Interviewer: How does a small helical binder grip a surface where greasy and aromatic side chains lie among hydroxyls, amides and exposed backbone?

Designer: It has to cover the nonpolar parts without leaving polar groups short of partners. Here that surface belongs to a phage tail assembly chaperone-like domain-containing protein from Achromobacter. All structures and outcomes we discuss are computer predictions, not measurements, and real binding may differ.

Interviewer: The target sequence is: MTTYHFSPSRLAFYPDSLRGVYEASPQGWPEDAVAVTAERYEQLYSEHLQGRVFCAGSDGEPMTKEPDPPTPEQLAATERSWRGAQLDATDSLVQRHRDQVEEGVSTTLSTEQYQELQAYRQALREWPETEGFPATDLRPVAPAWLPQR

The starting 78-residue minibinder is: SEEFEEKLEKAKKMLEKFFEKALKNPTLKSYKELIESMERVIRKFLEKGGPSAEAREELLDFYEQQVRRFLEEMRRKQ

Here is the predicted structure of the unmutated complex.
């Protein structure tokens, strides 16, 4: 049976079975650690699974709360990550079209589809500078024929 | 030092393997099994003549990183 301590400053649980390992390391065992019963740990974990985030009570005891709304900085980071994933996901389509044109074979994308793809990718590159950024509902819109991941 | 770095990388790869397995079916049970499995690897790494304090710190930091990632992934998926 694994028991835990909770560090209110780190908002993290530390298994008691590893205490000796932590004490032998430069980081040490957290000085603010508060003991947590296995039963309480399981309850807190179940609450976390339901979408709540860990927090510390006034005595340093572990609790959960509803997550705060994302900050503007967090929203911007999410949108930059999404943008990068969209560019990455379409890289092979661009390369394939260029290779097919160079080889003189039938292209998978029509000329118009390729132009639409490049326009979408350019809108993605410009997204962080766009007036609607970082509003998700104002994202660049992919061509209808492009497979949604 | 090469033998020691190889053992550390092997331990880190084992932790990642447990993480990936648990993430396929992320439940309270799989989380508890993940933690127990990772603890066993860490103990085995430390039993055989004690790696440096720096190697212990690196493995513990990696372990904490994997636990944090797992909890966030579970929360996002649910």
């Amino acid at each position: 049976m694994t028991t835990y301590h909770f560090s209110p400053s780190r908002l993290a649980f530390y298994p008691d079975s590893l205490r000796g390992v932590y004490e032998a390391s430069p980081q040490g065992w957290p000085e603010d650690a508060v003991a947590v019963t296995a039963e309480r740990y399981e309850q807190l974990y179940s609450e976390h699974l339901q979408g709540r985030v860990f927090c510390a009570g006034s005595d340093g005891e572990p609790m959960t709360k509803e997550p705060d709304p994302p900050t503007p900085e967090q929203l911007a980071a999410t949108e930059r990550s999404w943008r990068g994933a969209q560019l990455d996901a379409t890289d092979s389509l661009v390369q394939r079209h260029r290779d097919q044109v160079e080889e003189g074979v039938s292209t998978t994308l029509s000329t118009e589809q390729y132009q639409e793809l490049q326009a979408y990718r350019q809108a993605l590159r410009e997204w962080p500078e766009t007036e609607g950024f970082p509003a998700t509902d104002l994202r660049p819109v992919a061509p209808a024929w492009l497979p949604q991941r | 030092s090469e033998e020691f770095e190889e053992k550390l990388e092997k331990a880190k790869k084992m932790l990642e393997k447990f993480f990936e397995k648990a993430l396929k079916n992320p439940t309270l049970k799989s989380y508890k099994e993940l933690i127990e499995s990772m603890e066993r690897v860490i103990r085995k790494f430390l039993e055989k003549g004690g790696p440096s304090a720096e190697a212990r710190e690196e493995l513990l930091d990696f372990y904490e990183q994997q636990v944090r990632r797992f909890l966030e992934e579970m929360r996002r998926k649910q």

Its second and third helices face the target. Every swap is in the binder, and each step is compared with the current lead, initially this design. What does T27->L/L60->V do?

Designer: It is expected to hurt badly. T27, in a loop, only grazes target Y45, while L60 on helix 3 rests against target V21, Y22 and Q27. The variant has no reliable placement on the target. Valine may be too short for that patch, though the swaps aren't separated.

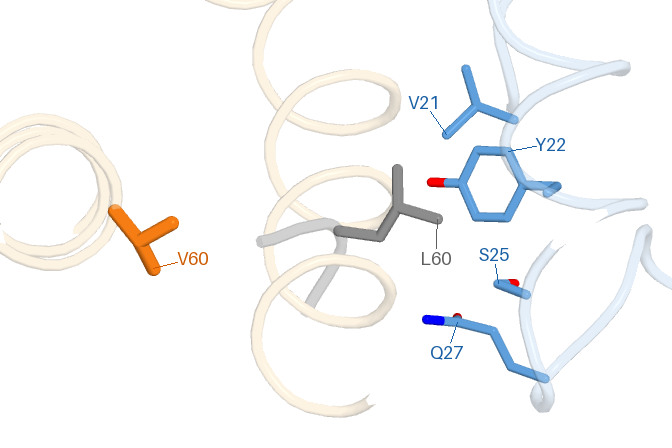
L60->V laid onto the earlier pose near target V21, Y22, S25 and Q27, with the old side chain gray, the new one orange and the target's residues blue. The close-ups each come from a single predicted structure, whose polar contacts are dashed; the description keeps to bonds found in a majority of the models.

Interviewer: And R43->Q/L60->K?

Designer: This is also expected to hurt greatly, leaving the binding mode uncertain. R43 on helix 2 originally hydrogen-bonds to the backbone of target S17. Glutamine may not reach it, and lysine brings a charge to the largely nonpolar spot that L60 fills.

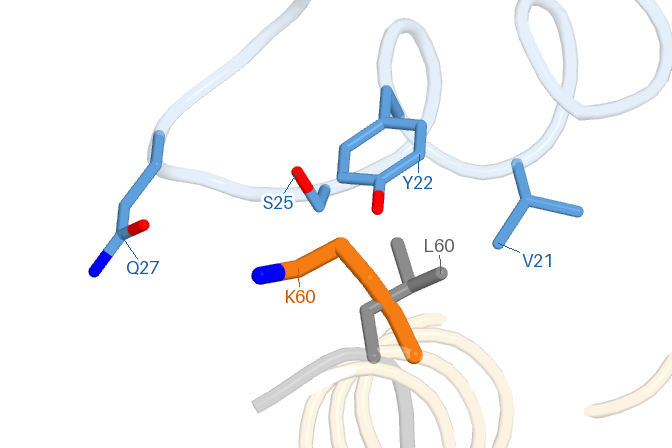
L60->K beside target V21, Y22, S25 and Q27.

Interviewer: What about A53->K/D61->Y, both on helix 3?

Designer: No real change is expected, so the lead stays. Lysine touches target P26 as alanine does. Tyrosine gives up D61's hydrogen bond to target Q27, while binder Q78 gains contact with target L49 and Q50. That hydrogen bond may be dispensable, or its loss offset.

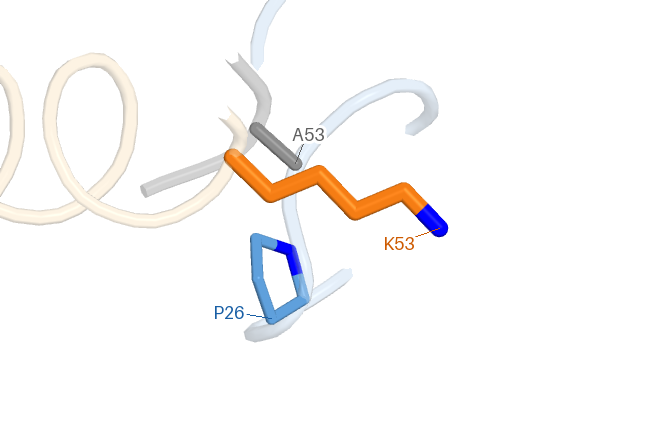
A53->K beside target P26.

Interviewer: How does L60->M/R68->E fare?

Designer: It is expected to hurt, and no dependable pose emerges. R68 has no steady target contact, so suspicion falls on L60. Flexible methionine may fit target V21 and Y22 less snugly than branched leucine, although the charge reversal could contribute.

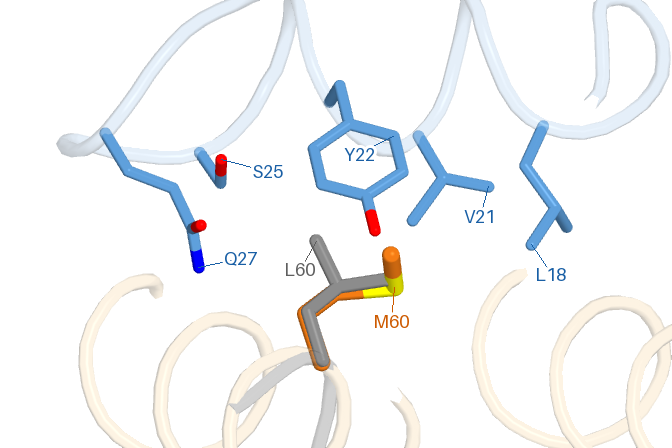
L60->M laid onto the earlier pose near target L18, V21, Y22, S25 and Q27.

Interviewer: Next is Y31->F/R75->K.

Designer: The pair is expected to help, and becomes the current lead. On helix 2, F31 keeps the ring contact with target Y45 but loses the hydrogen bond to target Y41. On helix 3, K75 meets target L49, where arginine touches target H48, G51 and V53. Binder E57 also gains hydrogen bonds to target Q27. The ring seems more useful than its hydroxyl, but neither swap can take sole credit.

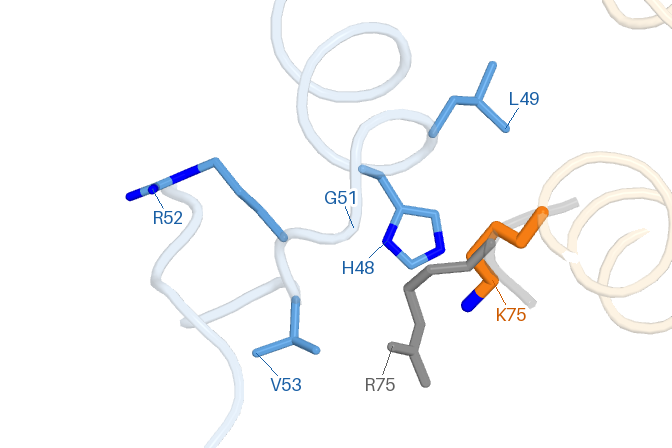
R75->K near target H48, L49, G51, R52 and V53.

Interviewer: What happens with A53->G/L60->Q?

Designer: Expect it to hurt severely, with no clear docking arrangement. Glycine removes the methyl group touching target P26 and can loosen a helix. Glutamine puts a polar amide where leucine covers target V21 and Y22.

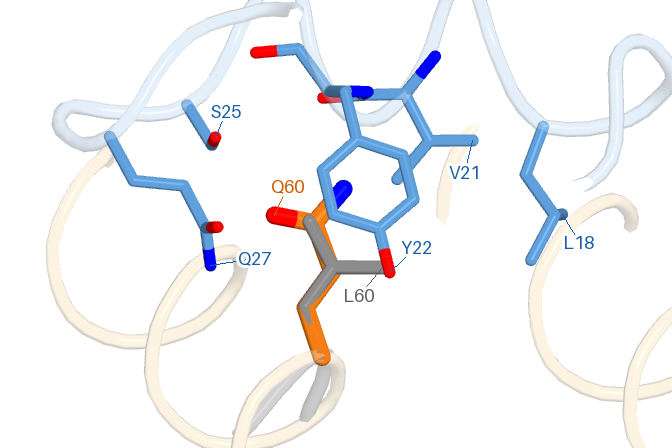
L60->Q laid onto the earlier pose near target L18, V21, Y22, S25 and Q27.

Interviewer: And L60->Q/K75->S?

Designer: Again it is expected to hurt a great deal, and the pose is unresolved. Serine may fall short of target L49, which K75 touches. Still, glutamine at 60 is common to this step and the previous one, making it the likelier cause.

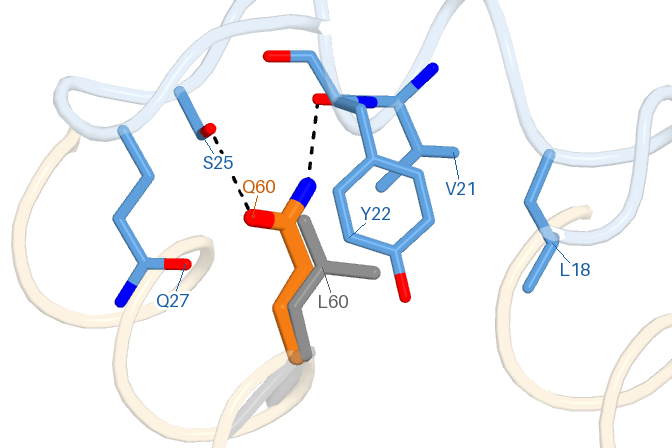
L60->Q beside target L18, V21, Y22, S25 and Q27.

Interviewer: How about F31->W/A53->I?

Designer: These are expected to hurt heavily, and the binder finds no settled position. Tryptophan could crowd the place where F31 meets target Y45. Isoleucine, branched near the backbone, could sit awkwardly against target P26. Size alone is a weak explanation at 53, since lysine is accommodated there.

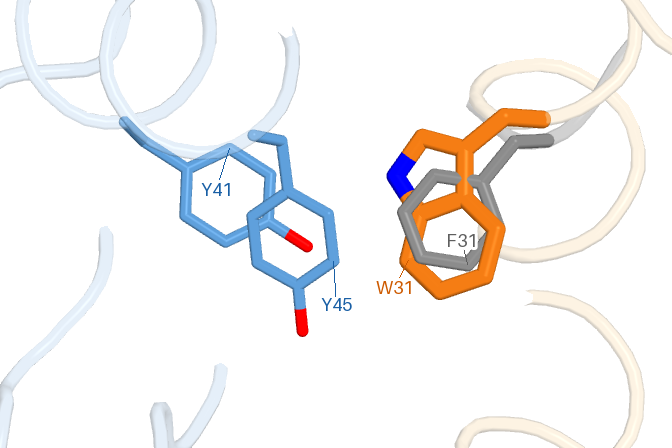
F31->W near target Y41 and Y45.

Interviewer: What comes of L60->M/D61->Q?

Designer: It is expected to hurt sharply, without a trustworthy pose. D61 only brushes target Q27 in the current lead and has already accepted tyrosine. That points toward losing leucine's fit against target V21 and Y22, even though methionine is also hydrophobic.

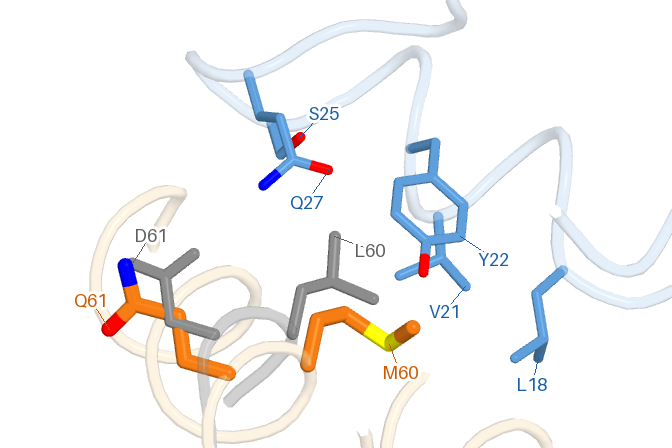
L60->M/D61->Q near target L18, V21, Y22, S25 and Q27.

Interviewer: Then F31->Y/E39->F?

Designer: That is expected to hurt badly, with the placement in doubt. E39 on helix 2 hydrogen-bonds to target T2 and S17 while lying against target P15 and L18. Phenylalanine cannot make those bonds. Tyrosine at 31 docks in the starting design, so I suspect position 39 more.

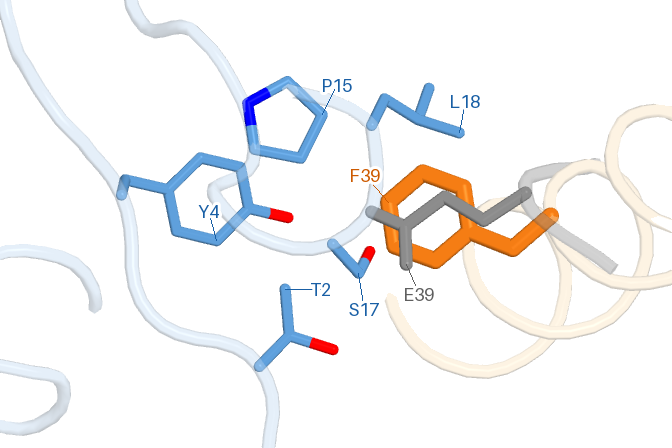
E39->F near target T2, Y4, P15, S17 and L18.

Interviewer: What about E39->Q/E57->Q?

Designer: This is expected to help greatly, and it becomes the current lead. Q39 keeps glutamate's contacts and adds a hydrogen bond to target Y4. Q57 on helix 3 preserves the bonds to target S25 and Q27 and the contact with target P26. Binder I35, R43 and Y63 also settle against target Y41, S17 and P15, respectively.

An amide both donates and accepts hydrogen bonds, and costs less to bury than a carboxylate. Removing negative charge may also suit this acidic target. How the gain divides between the swaps is unknown.

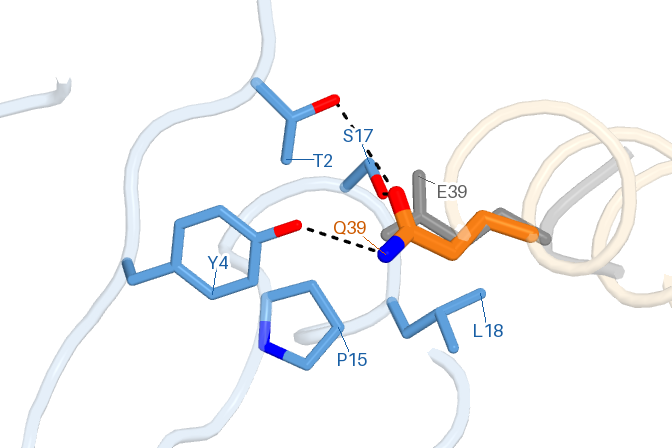
E39->Q near target T2, Y4, P15, S17 and L18.

Interviewer: How does A53->P/E64->R compare?

Designer: It is expected to hurt. Proline still touches target P26, but arginine at 64, on helix 3, trades glutamate's hydrogen bond to target Y22 for contact with target Y14. Binder Y63 loses target P15, though K75 picks up target L49. A hydrogen-bond acceptor at 64 plausibly suits the tyrosine hydroxyl better.

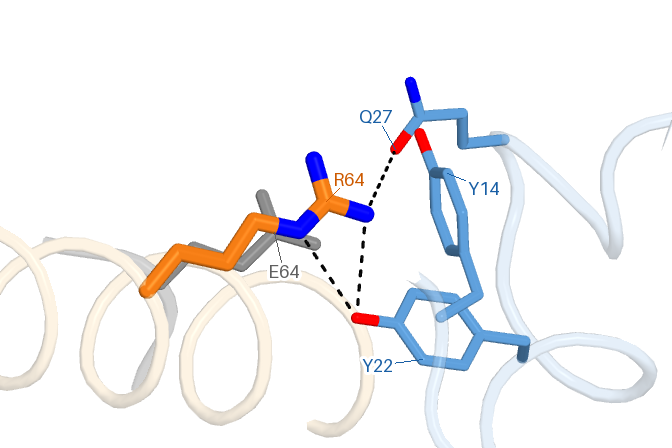
E64->R near target Y14, Y22 and Q27.

Interviewer: And Q39->D/R56->K?

Designer: They are expected to hurt by a wide margin. Aspartate keeps target S17 and L18 but loses target T2, Y4 and P15, probably because it is shorter, and it restores a charge. K56 on helix 3 scarcely reaches target A24, which arginine rests against. Binder I35 also loses target Y41.

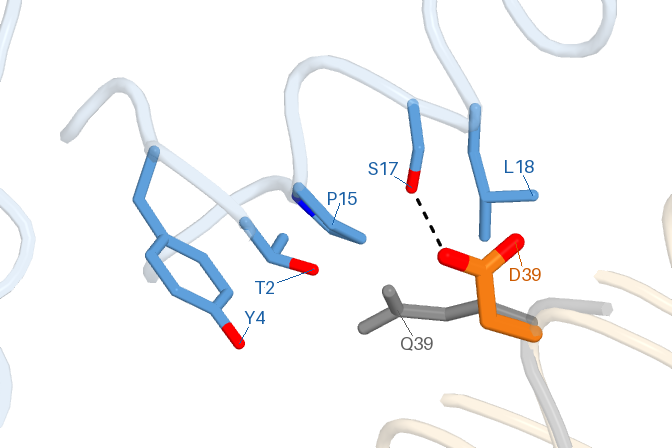
Q39->D near target T2, Y4, P15, S17 and L18.

Interviewer: What does Q39->F/R43->K do?

Designer: It is expected to hurt a lot. Phenylalanine lies against target T2, P15 and L18 but forfeits glutamine's hydrogen bonds. Lysine touches target S17 without arginine's hydrogen bond, and binder I35 again leaves target Y41. Covering this area seems a poor substitute for satisfying its polar groups.

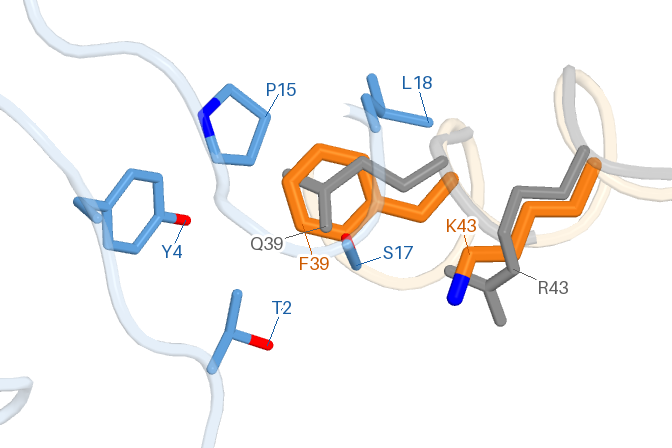
Q39->F/R43->K near target T2, Y4, P15, S17 and L18.

Interviewer: Next, L28->A/Q57->M?

Designer: The pair is expected to hurt substantially. Alanine loses L28's contact with target S46, at the start of binder helix 2. Methionine keeps target P26 but cannot replace the hydrogen bonds to target S25 and Q27. Either loss could matter, and binder K75 gaining target L49 doesn't compensate.

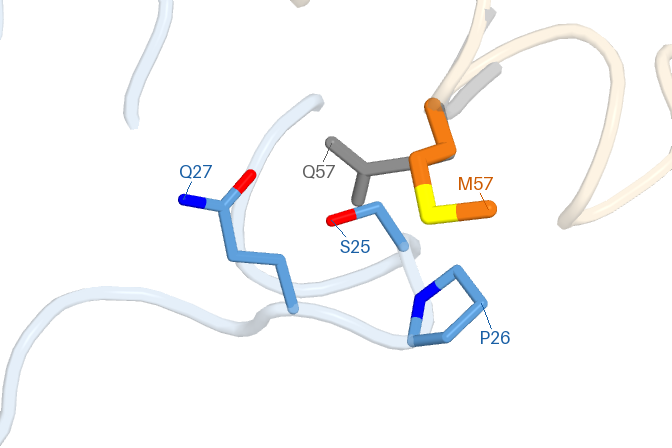
Q57->M near target S25, P26 and Q27.

Interviewer: How about E16->K/I35->Q?

Designer: These are expected to help, and both enter the current lead. On helix 2, Q35 turns a nonpolar contact with target Y41 into a hydrogen bond. Binder L28 gains target Y45, and binder L71 gains target H48. Position 16, on helix 1, has no steady contact either way. The new bond is the more direct explanation, but the charge reversal could contribute from a distance.

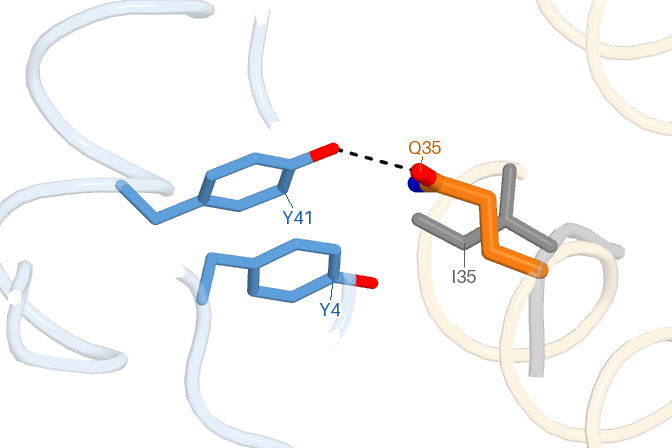
I35->Q near target Y4 and Y41.

Interviewer: What happens with K32->F/M74->I?

Designer: It is expected to make little difference, so neither is kept. On helix 2, phenylalanine exchanges K32's salt bridge with target E42 for contact with target Y41, E42 and Y45, perhaps an even trade. On helix 3, isoleucine meets target L49 as methionine does, and binder K75 joins it.

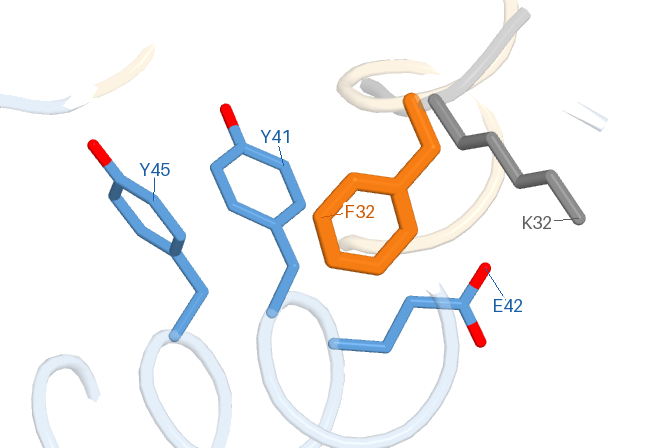
K32->F near target Y41, E42 and Y45.

Interviewer: And R43->L/A53->P?

Designer: The expected effect is about neutral, leaving the lead unchanged. Leucine gives up target S17, including the backbone hydrogen bond, but keeps target L18. Proline still meets target P26, perhaps tolerated because it lies near the start of its helix. This suggests that the swaps at 64 and 39 matter more in the earlier pairs involving A53->P and R43->K.

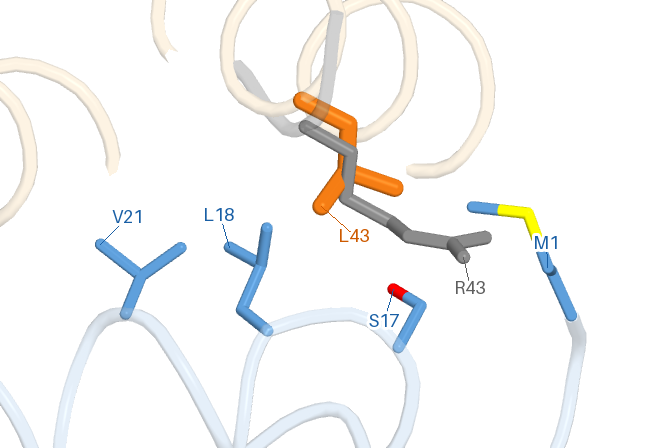
R43->L near target M1, S17, L18 and V21.

Interviewer: What about E58->D/E72->A?

Designer: No appreciable change is expected, and the lead stands. Both positions are on helix 3, with no steady target contact before or after.

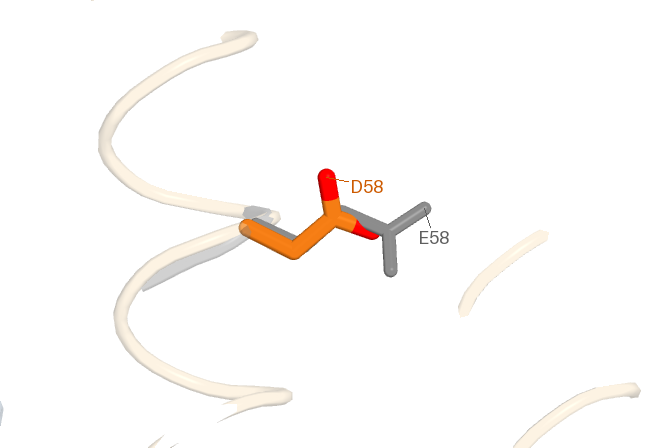
E58->D, with no target residue close enough to be drawn.

Interviewer: Which design comes out best overall?

Designer: The one carrying E16->K/Y31->F/I35->Q/E39->Q/E57->Q/R75->K. It is predicted to be far better than the start, with a confidently modelled interface.

Its sequence is: SEEFEEKLEKAKKMLKKFFEKALKNPTLKSFKELQESMQRVIRKFLEKGGPSAEARQELLDFYEQQVRRFLEEMKRKQ

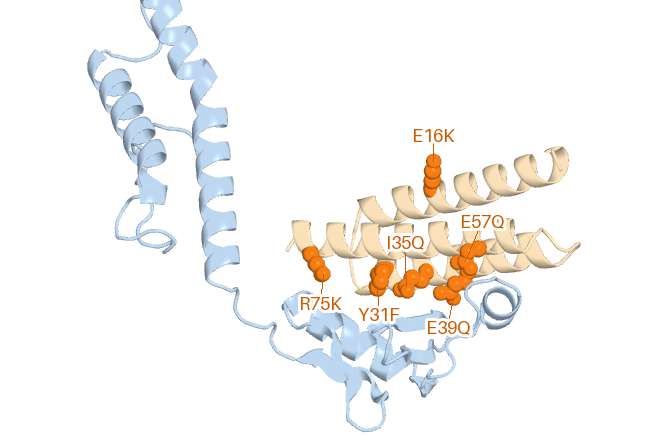
The whole final complex, with the target pale blue, the binder pale orange and the side chains that differ from the start as orange spheres.

Interviewer: So what does this target want from a binder?

Designer: The predictions favor a nonpolar center with well-matched polar partners around it. Binder I42, L46, L60 and Y63 cover target P15, L18, V21 and Y22. Keep leucine at 60, since every variant replacing it fares worse, though always alongside another swap. Binder L28, F31, L71 and M74 cover the target helix bearing Y45 and L49, with K75 against target H48.

For the polar groups, the predictions favor glutamines: binder Q35 for target Y41, Q39 for target Y4 and S17, and Q57 for target S25 and Q27. They also favor keeping binder E64 as an acceptor for target Y22, and R56 against target A24. Binder positions 32, 43, 53 and 74 allow some variation.

Avoid aspartate or phenylalanine at binder position 39 and methionine at 57, and be wary of tryptophan at 31 and glycine or isoleucine at 53.